The target is an OmpH family outer membrane protein from Pyramidobacter.

Target sequence: MKRLMQAAVLFLTFAMSAAASATEIAVVDTEKLLVQSEPGKLGRAHLEAVQKVLQKGYNDLRALYRGQENTAEAQNAIAQGQAALERQMEVERAAVTSVLQSELMASVETWRKKNPKFHAVMARQLLLDAAPRLDVTDAVLKEMNRRRPKFAALPTVTVKKPEVPAKAEQASAEAK

Starting minibinder: MKMDKKFKRLMDKALLLGDKEEFQKFFKRYKEEFKERLESGEASEEDAKAFYRTFMRYAFTLR

Folding the sequences together gives this model.
Amino acid sequence: MKRLMQAAVLFLTFAMSAAASATEIAVVDTEKLLVQSEPGKLGRAHLEAVQKVLQKGYNDLRALYRGQENTAEAQNAIAQGQAALERQMEVERAAVTSVLQSELMASVETWRKKNPKFHAVMARQLLLDAAPRLDVTDAVLKEMNRRRPKFAALPTVTVKKPEVPAKAEQASAEAK
Amino acid sequence: MKMDKKFKRLMDKALLLGDKEEFQKFFKRYKEEFKERLESGEASEEDAKAFYRTFMRYAFTLR
Repeated sequence: MKRLMQAAVLFLTFAMSAAASATEIAVVDTEKLLVQSEPGKLGRAHLEAVQKVLQKGYNDLRALYRGQENTAEAQNAIAQGQAALERQMEVERAAVTSVLQSELMASVETWRKKNPKFHAVMARQLLLDAAPRLDVTDAVLKEMNRRRPKFAALPTVTVKKPEVPAKAEQASAEAK
Repeated sequence: MKMDKKFKRLMDKALLLGDKEEFQKFFKRYKEEFKERLESGEASEEDAKAFYRTFMRYAFTLR
């Protein structure tokens, strides 16, 4: 019992001294991590492919109404289709962002566990300023570059000329 | 918030059309407007969360 009490006192004293001297917050530039990392490059390439598919869908929609661009029917159909394609782009971006956020969070966690004096990591974009020595972006980038995430299949876009309700149904089906 | 919705619409349209320069213009302006609100003390905690979510969705599309 005396040895256990002495060990407990020593651990408590040591822990308080370590806490007083070792608590820091690290900073990462999440834009650099997303732009320059291998997962970020893969995510960007995927969204570029998605953009090409959706842009072709927009061009096909406009082609259906070639020669009719000044009618109310054409203007309404094109506006509704454009809005649906913009929503689909947002859905696809959100899906890729979710994957990249998971990879970023896992990379930050892996780095922080190797560097236990840092108890938290903050995004630089939410700070007014930070000392350069707290910036661990390049170290986290190395962790992130070990990852090769997969992304969902590319969307398909089918455009047909009929009714406003059909276009709403078509846009909903394309979001799948 | 109104700022996020406005910029999201402008950026999504630019991205749909493949206009990288126009996207960059709006993304840069969006970041600047948020920073101005931080510096003036006008950004709430909810504003910061909304900004970070939106920022994350667009930050990697550049280049």

All structures and effects on binding described here are computed, and none has been tested in an experiment.

Problem: What does L15S+G18Y+T61Y do to the starting binder?

Solution: It is predicted to diminish binding greatly, so the start remains the incumbent. Binder L15 in helix 1, G18 in a loop and T61 in helix 3 only graze the target beforehand. The variant cannot be placed reliably, so contacts do not explain the loss.

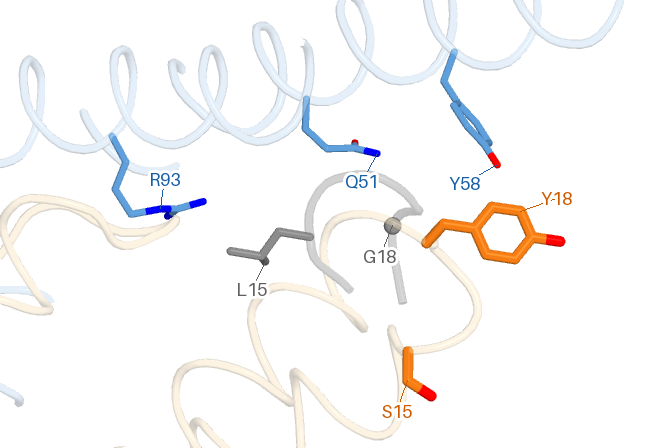
Binder swaps G18Y+L15S laid onto the earlier pose near target Q51, Y58 and R93, with old side chains gray, new ones orange and target residues blue. Dashes in these pictures mark polar contacts in a single prediction; the description keeps to bonds found in a majority of the models.

Problem: How does the starting binder respond to L16F+F51M+R57E?

Solution: A large boost in binding is predicted, and this becomes the incumbent. In helix 1, binder F16 keeps the leucine's contacts with target Q51, L54 and L85, and its broader ring also reaches E86 and M89. In helix 3, binder R57 lies against the target's positive R93 while pairing with E90; E57 forms a salt bridge with R93 itself. Binder M51 has no lasting contact. Wider packing and better charge matching probably contribute, though neither is isolated.

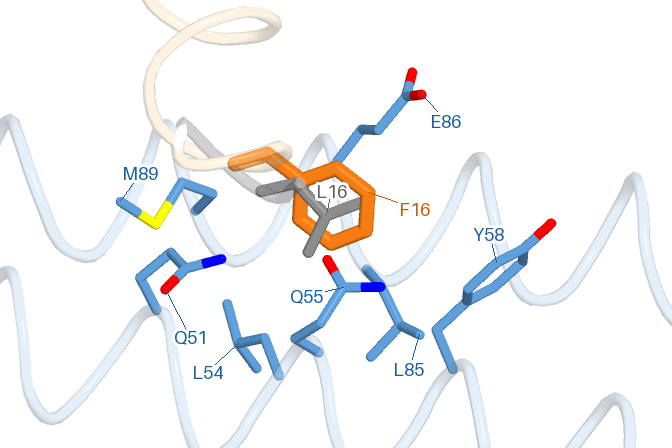
Binder swap L16F among target Q51, L54, L85, E86 and M89.

Problem: What follows from making L15F+Y52E in this incumbent?

Solution: The pair is predicted to diminish binding sharply and is dropped. Binder F15 settles against target L47, Q51 and M89, but neighboring F16 loses M89. In helix 3, binder E52 keeps the hydrogen bond to target T30 while losing Q125. A charged group may be a poor substitute for a ring beside target A123 and L126.

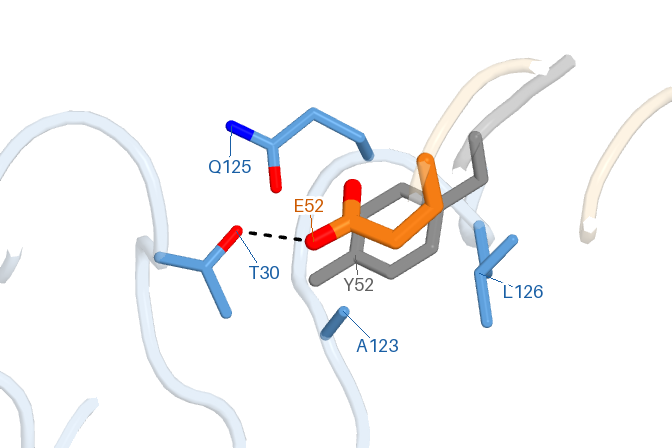
Binder swap Y52E beside target T30, A123, Q125 and L126.

Problem: How does the binder fare with D12N+F16L+Y52L?

Solution: Predicted binding is greatly diminished, and the incumbent stays. Neutral N12 in binder helix 1 gives up the salt bridge to target R93, and binder E57 loses its bridge too. L16 no longer reaches target E86 or M89, and L52 has no hydroxyl to offer target T30. Any of these losses could matter.

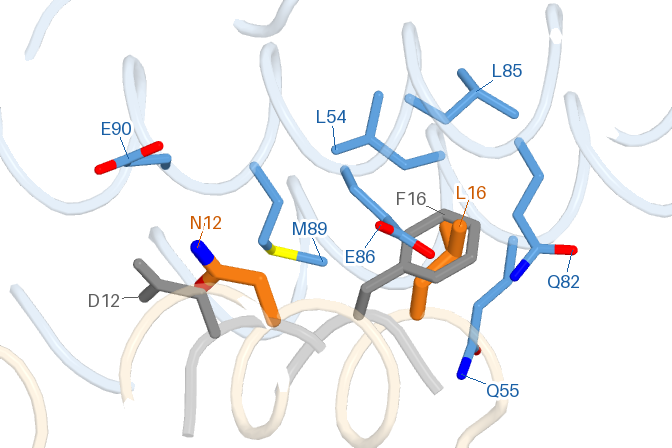
Binder swaps F16L+D12N near target L54, L85, M89 and E90.

Problem: What happens when the binder takes L17T+F60D+L62Y?

Solution: These swaps are predicted to diminish binding severely and are discarded. The variant has no dependable pose. In the incumbent, F60 of helix 3 sits in a pocket lined by target L34, L47, V96 and L100, where burying an aspartate would probably be costly. Replacing binder L62, a loop residue resting on target E31 and V35, may add to the damage.

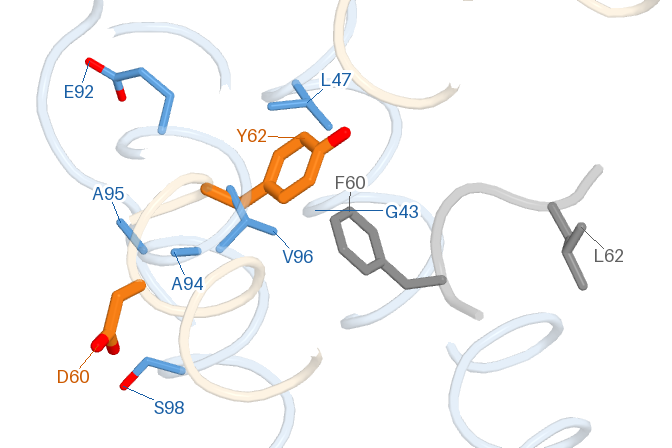
Binder swaps F60D+L62Y laid onto the earlier pose near target G43, L47 and V96.

Problem: Where does D12K+Y52L+F60P leave the binder?

Solution: It is predicted to diminish binding, leaving the incumbent in place. Binder P60 reaches only L34 and L100 in the target pocket, and proline can also disturb a helix. Binder K12 cannot form a salt bridge with target R93, and L52 again lacks the hydrogen bond to target T30.

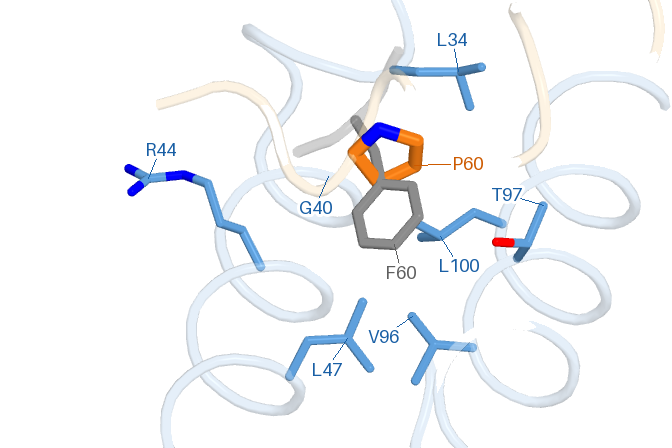
Binder swap F60P among target L34, R44, L47, V96 and L100.

Problem: What is the effect of K31R+E57R on the binder?

Solution: Modeled binding is strongly diminished, so neither swap is kept. In helix 2, binder R31 preserves the salt bridge with target E31. R57, however, replaces the bridge to target R93 with a close approach between positive charges. That reversal is the likelier cause, and it fits the earlier gain that includes R57E.

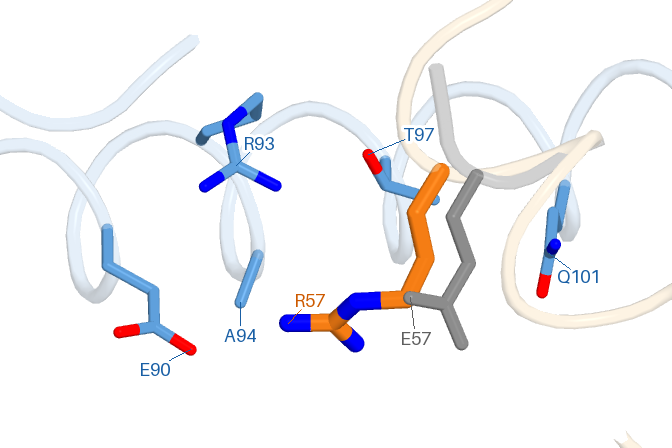
Binder swap E57R beside target E90, R93, A94 and T97.

Problem: How does a binder with L15H+F16I+E57S compare with the incumbent?

Solution: This step is predicted to diminish binding and is set aside. Binder H15 gains a hydrogen bond to target R93 and packing around L47, Q51 and M89. Meanwhile I16 loses target L54, and the short, neutral S57 forfeits the salt bridge to R93. The new contacts apparently fail to compensate.

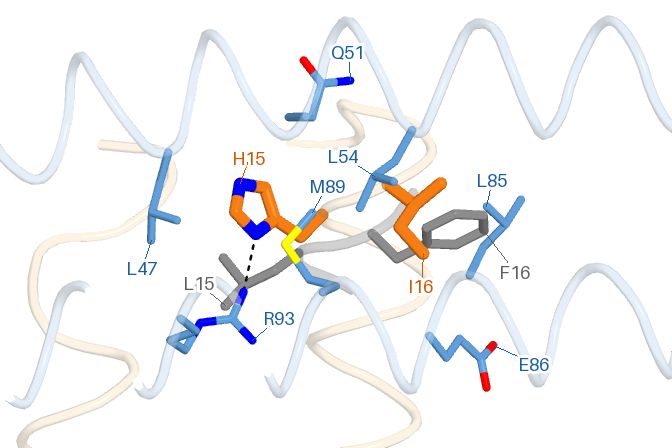
Binder swaps F16I+L15H near target L47, Q51, L54, M89 and R93.

Problem: What does the binder make of F16H+L62A?

Solution: The swaps are predicted to diminish binding substantially, and the incumbent holds. Binder H16 retains most of the phenylalanine's partners but is more polar and misses target L54. A62 gives up the leucine's packing against target E31 and V35 and its backbone hydrogen bond to R44. Reduced nonpolar contact at both sites is a plausible explanation.

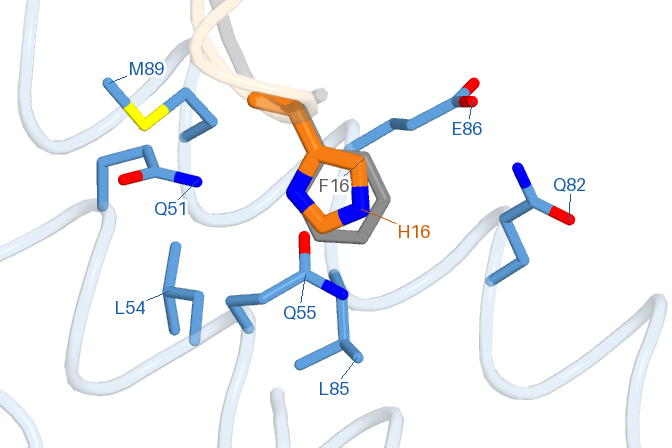
Binder swap F16H among target Q51, L54, L85, E86 and M89.

Problem: What comes of putting D12N+F16L+E57R into the binder?

Solution: Binding is predicted to diminish steeply, and nothing carries forward. Binder D12 and E57 are the acidic partners of target R93, and this step removes both. L16 shifts from target E86 and M89 toward the target's Y58 and Q82. A new salt bridge from binder K8 to target E90 seems insufficient to offset this.

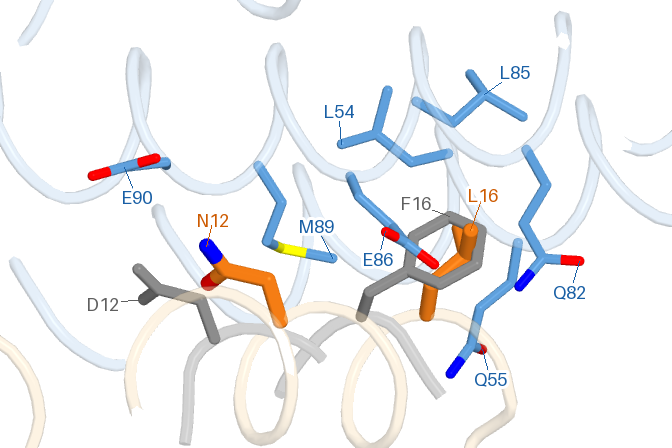
Binder swaps F16L+D12N beside target Q82, L85, E86, M89 and E90.

Problem: How does D12K+E57W+T61Q affect the binder?

Solution: It is predicted to diminish binding greatly and is rejected. No trustworthy placement emerges, so the new contacts are unknown. Binder T61 only brushes the target in the incumbent, which makes the removal of both acids around target R93 the more natural suspect.

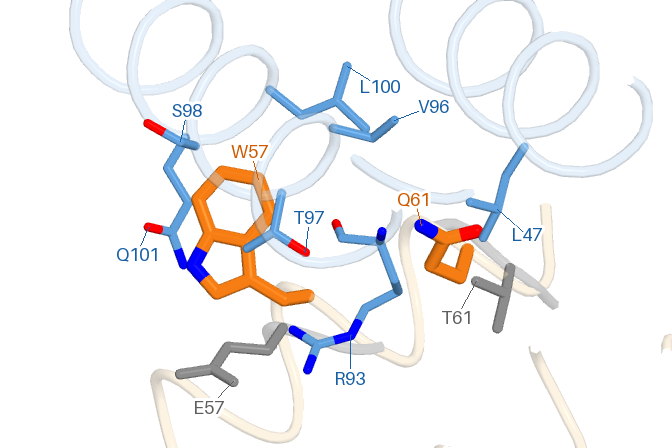
Binder swaps E57W+T61Q laid onto the earlier pose near target L47, R93, T97 and Q101.

Problem: What should we expect from F60P+R63G in the binder?

Solution: Predicted binding is diminished, and the incumbent continues. Binder P60 keeps target L34 and L100 but loses the rest of the pocket. At the binder's tail, G63 sheds both a salt bridge with target E48 and a like-charge approach to R44, so its net effect is unclear.

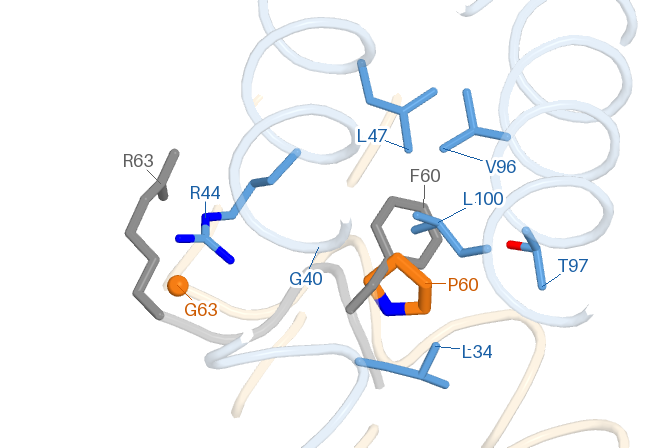
Binder swaps F60P+R63G near target L34, R44, L47 and L100.

Problem: How does the binder take to G18S+Y52M+F60L?

Solution: Together they are predicted to diminish binding severely, and all are dropped. The modeled placement is too uncertain to read. Methionine lacks the hydroxyl that binder Y52 can offer target T30, and leucine would presumably fill less of the pocket than binder F60. Losing the loop glycine might also restrict the binder's backbone.

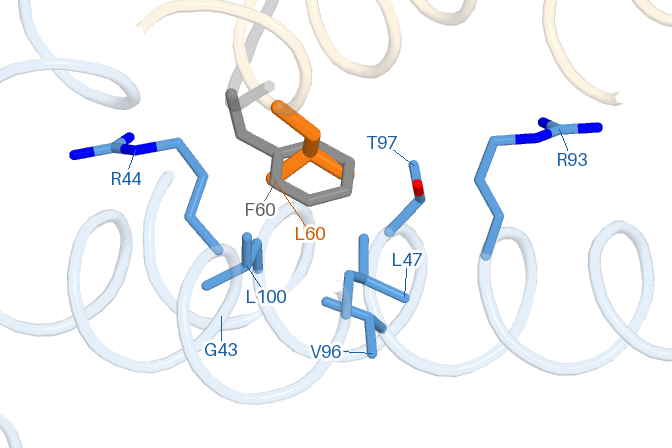
Binder swap F60L among target G43, R44, L47, V96 and L100.

Problem: What results from the binder swaps D12Y+G18L+Y58D?

Solution: Computed binding is sharply diminished, and the incumbent is unchanged. The step removes the salt bridge from binder D12 to target R93, along with binder Y58 in helix 3, which lies against that arginine and hydrogen bonds to it. Without a reliable pose, blaming the lost hold on R93 remains an inference.

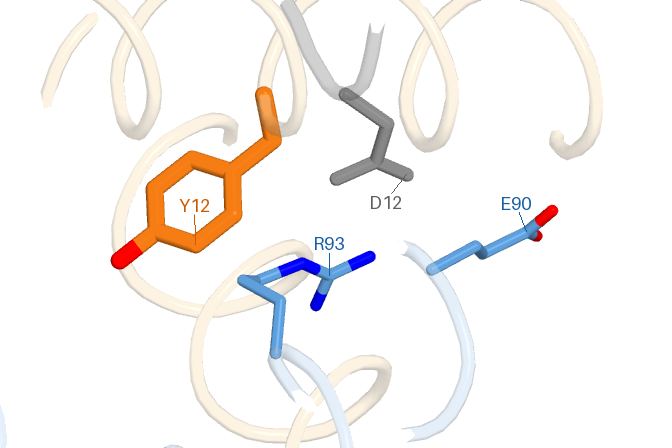
Binder swap D12Y laid onto the earlier pose beside target E90 and R93.

Problem: Which way does L17M+F60P move the binder?

Solution: The pair is predicted to diminish binding and is not retained. Binder position 17 in helix 1 only skims target Q51 and Q55 with either side chain. P60 again loses target G43, R44, L47, V96 and T97. Every proline variant shares this underfilled pocket, which suggests that it drives the decline.

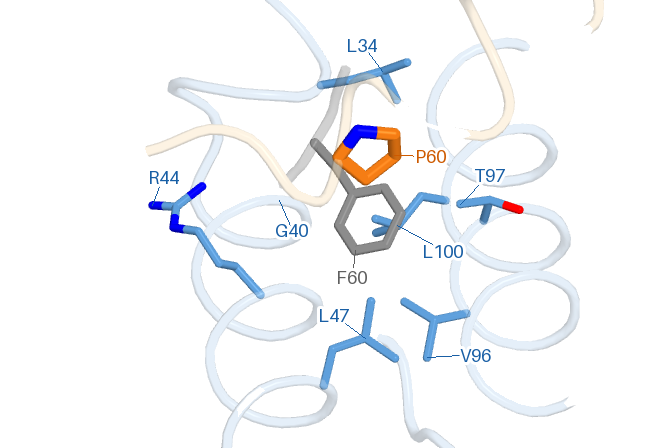
Binder swap F60P facing target L34, L47, V96, T97 and L100.

Problem: What does D12N+F16L+F60L mean for the binder?

Solution: Diminished binding is predicted, so the incumbent stands. Binder L60 touches target L34, L47 and L100 but falls short of V96 and T97. Binder positions 12 and 57 both lose their bridges to target R93, and L16 loses target E86 and M89. The contacts do not explain why this decline is milder than in the other steps containing D12N+F16L.

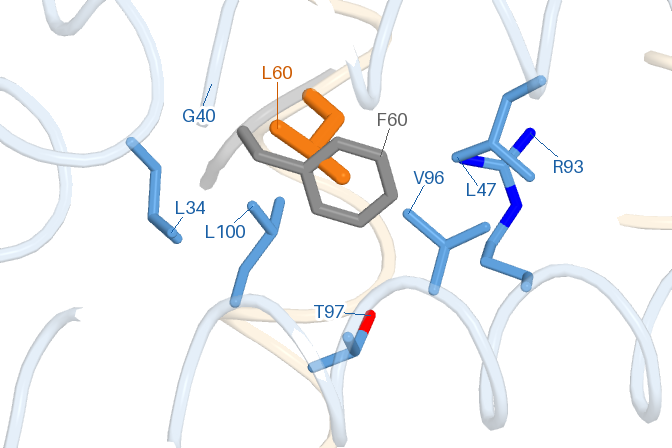
Binder swap L60 for F60 beside target L34, L47, V96, T97 and L100.

Problem: How does the binder do with F55L+F60Y?

Solution: This step is predicted to boost binding and becomes the incumbent. Binder Y60 keeps an aromatic ring in the pocket and adds hydrogen bonds to target T97 and the backbones of R93 and T97. In helix 3, binder L55 loses the phenylalanine's contact with target E31, while binder F34 in helix 2 now meets target Q125 and L126. The tyrosine hydroxyl plausibly helps, although the swaps are not tested separately.

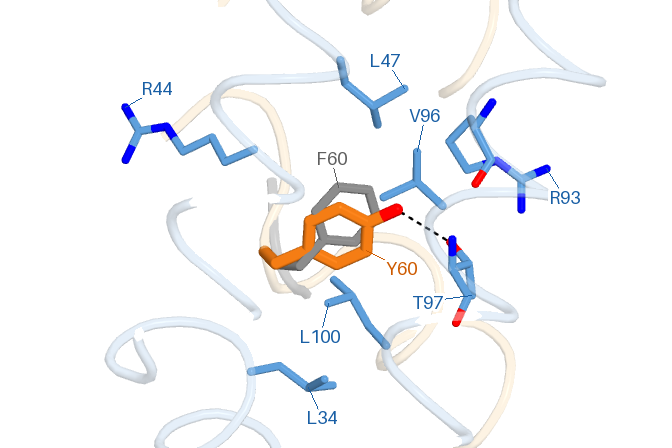
Binder swap F60Y among target L34, L47, R93, V96 and T97.

Problem: What happens to this incumbent with K31Y+F34N+E39W?

Solution: These helix 2 swaps are predicted to diminish binding greatly and are discarded. Binder Y31 loses the salt bridge to target E31, and small, polar N34 leaves target Q125 and L126. W39 does reach L126, but binder L38 loses target L126 and L128. The added ring apparently cannot replace the charge pair and the wider packing.

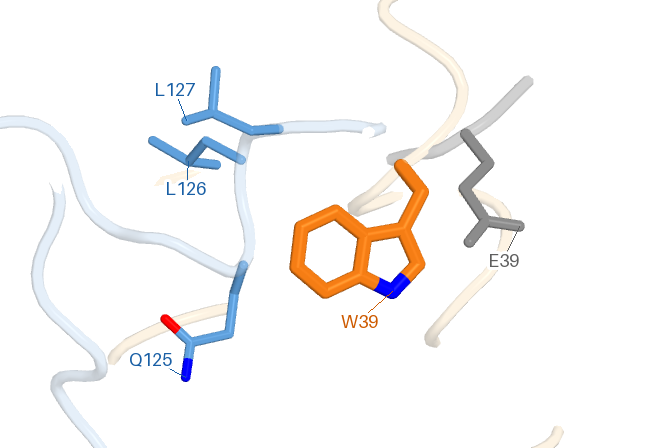
Binder swap E39W near target Q125, L126 and L127, with the old binder laid onto the new pose.

Problem: What does D12E+K35R+R63G do to the binder?

Solution: It is predicted to boost binding, and the swaps are kept. In helix 2, binder K35 has no stable contact, whereas R35 hydrogen bonds to the backbone of target Q125 and L127, a role suited to arginine's several donors. E12 preserves the bridge to target R93, though it remains near the like charge of E90. G63 gives up a bridge to target E31, while binder K13 and K20 gain bridges to target E86 and E48. R35 is an appealing explanation, but no swap is isolated.

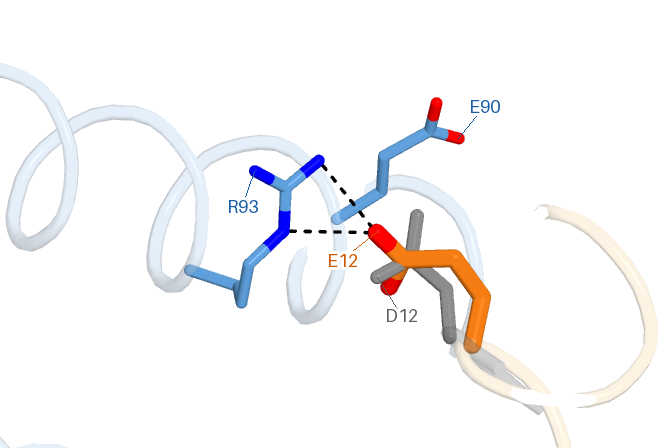
Binder swap D12E beside target E90 and R93.

The best design carries D12E+L16F+K35R+F51M+F55L+R57E+F60Y+R63G, a combination predicted to boost binding greatly over the start.

Final sequence: MKMDKKFKRLMEKALFLGDKEEFQKFFKRYKEEFRERLESGEASEEDAKAMYRTLMEYAYTLG

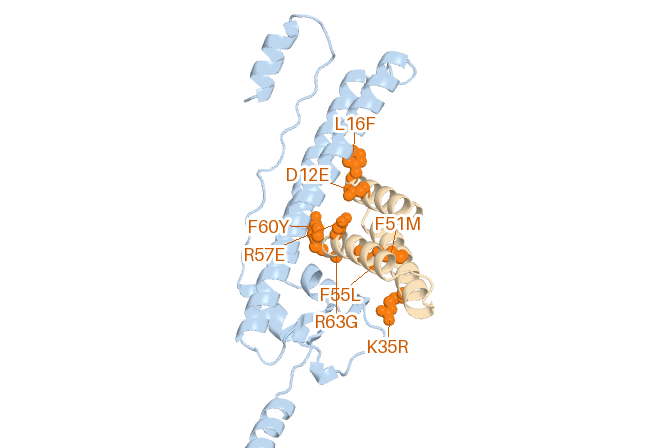
The whole final complex, with the target pale blue, the binder pale orange and side chains that differ from the start as orange spheres.

The predictions favor aromatic anchors at binder positions 16 and 60. Phenylalanine at 16 spreads over target L85, E86 and M89. Tyrosine at 60 fills the pocket of target L34, L47, V96 and L100 while hydrogen bonding to the backbone of R93. Around that arginine, the favored binder has acids at 12 and 57 and tyrosine at 58.

Along the target stretch from A123 to L128, the predictions favor nonpolar binder F34 and L38, arginine at 35 for the backbone, and Y52, which also hydrogen bonds to target T30. A positive residue at binder position 31 pairs with target E31, and leucine at 62 covers target V35.

Since every step combines swaps, the cautions are inferences. The predictions argue against proline, aspartate or leucine at binder position 60, smaller or more polar residues at 16, neutral or positive residues at 12 and 57, replacing Y52, and stripping helix 2 of its charge pair and nonpolar contacts.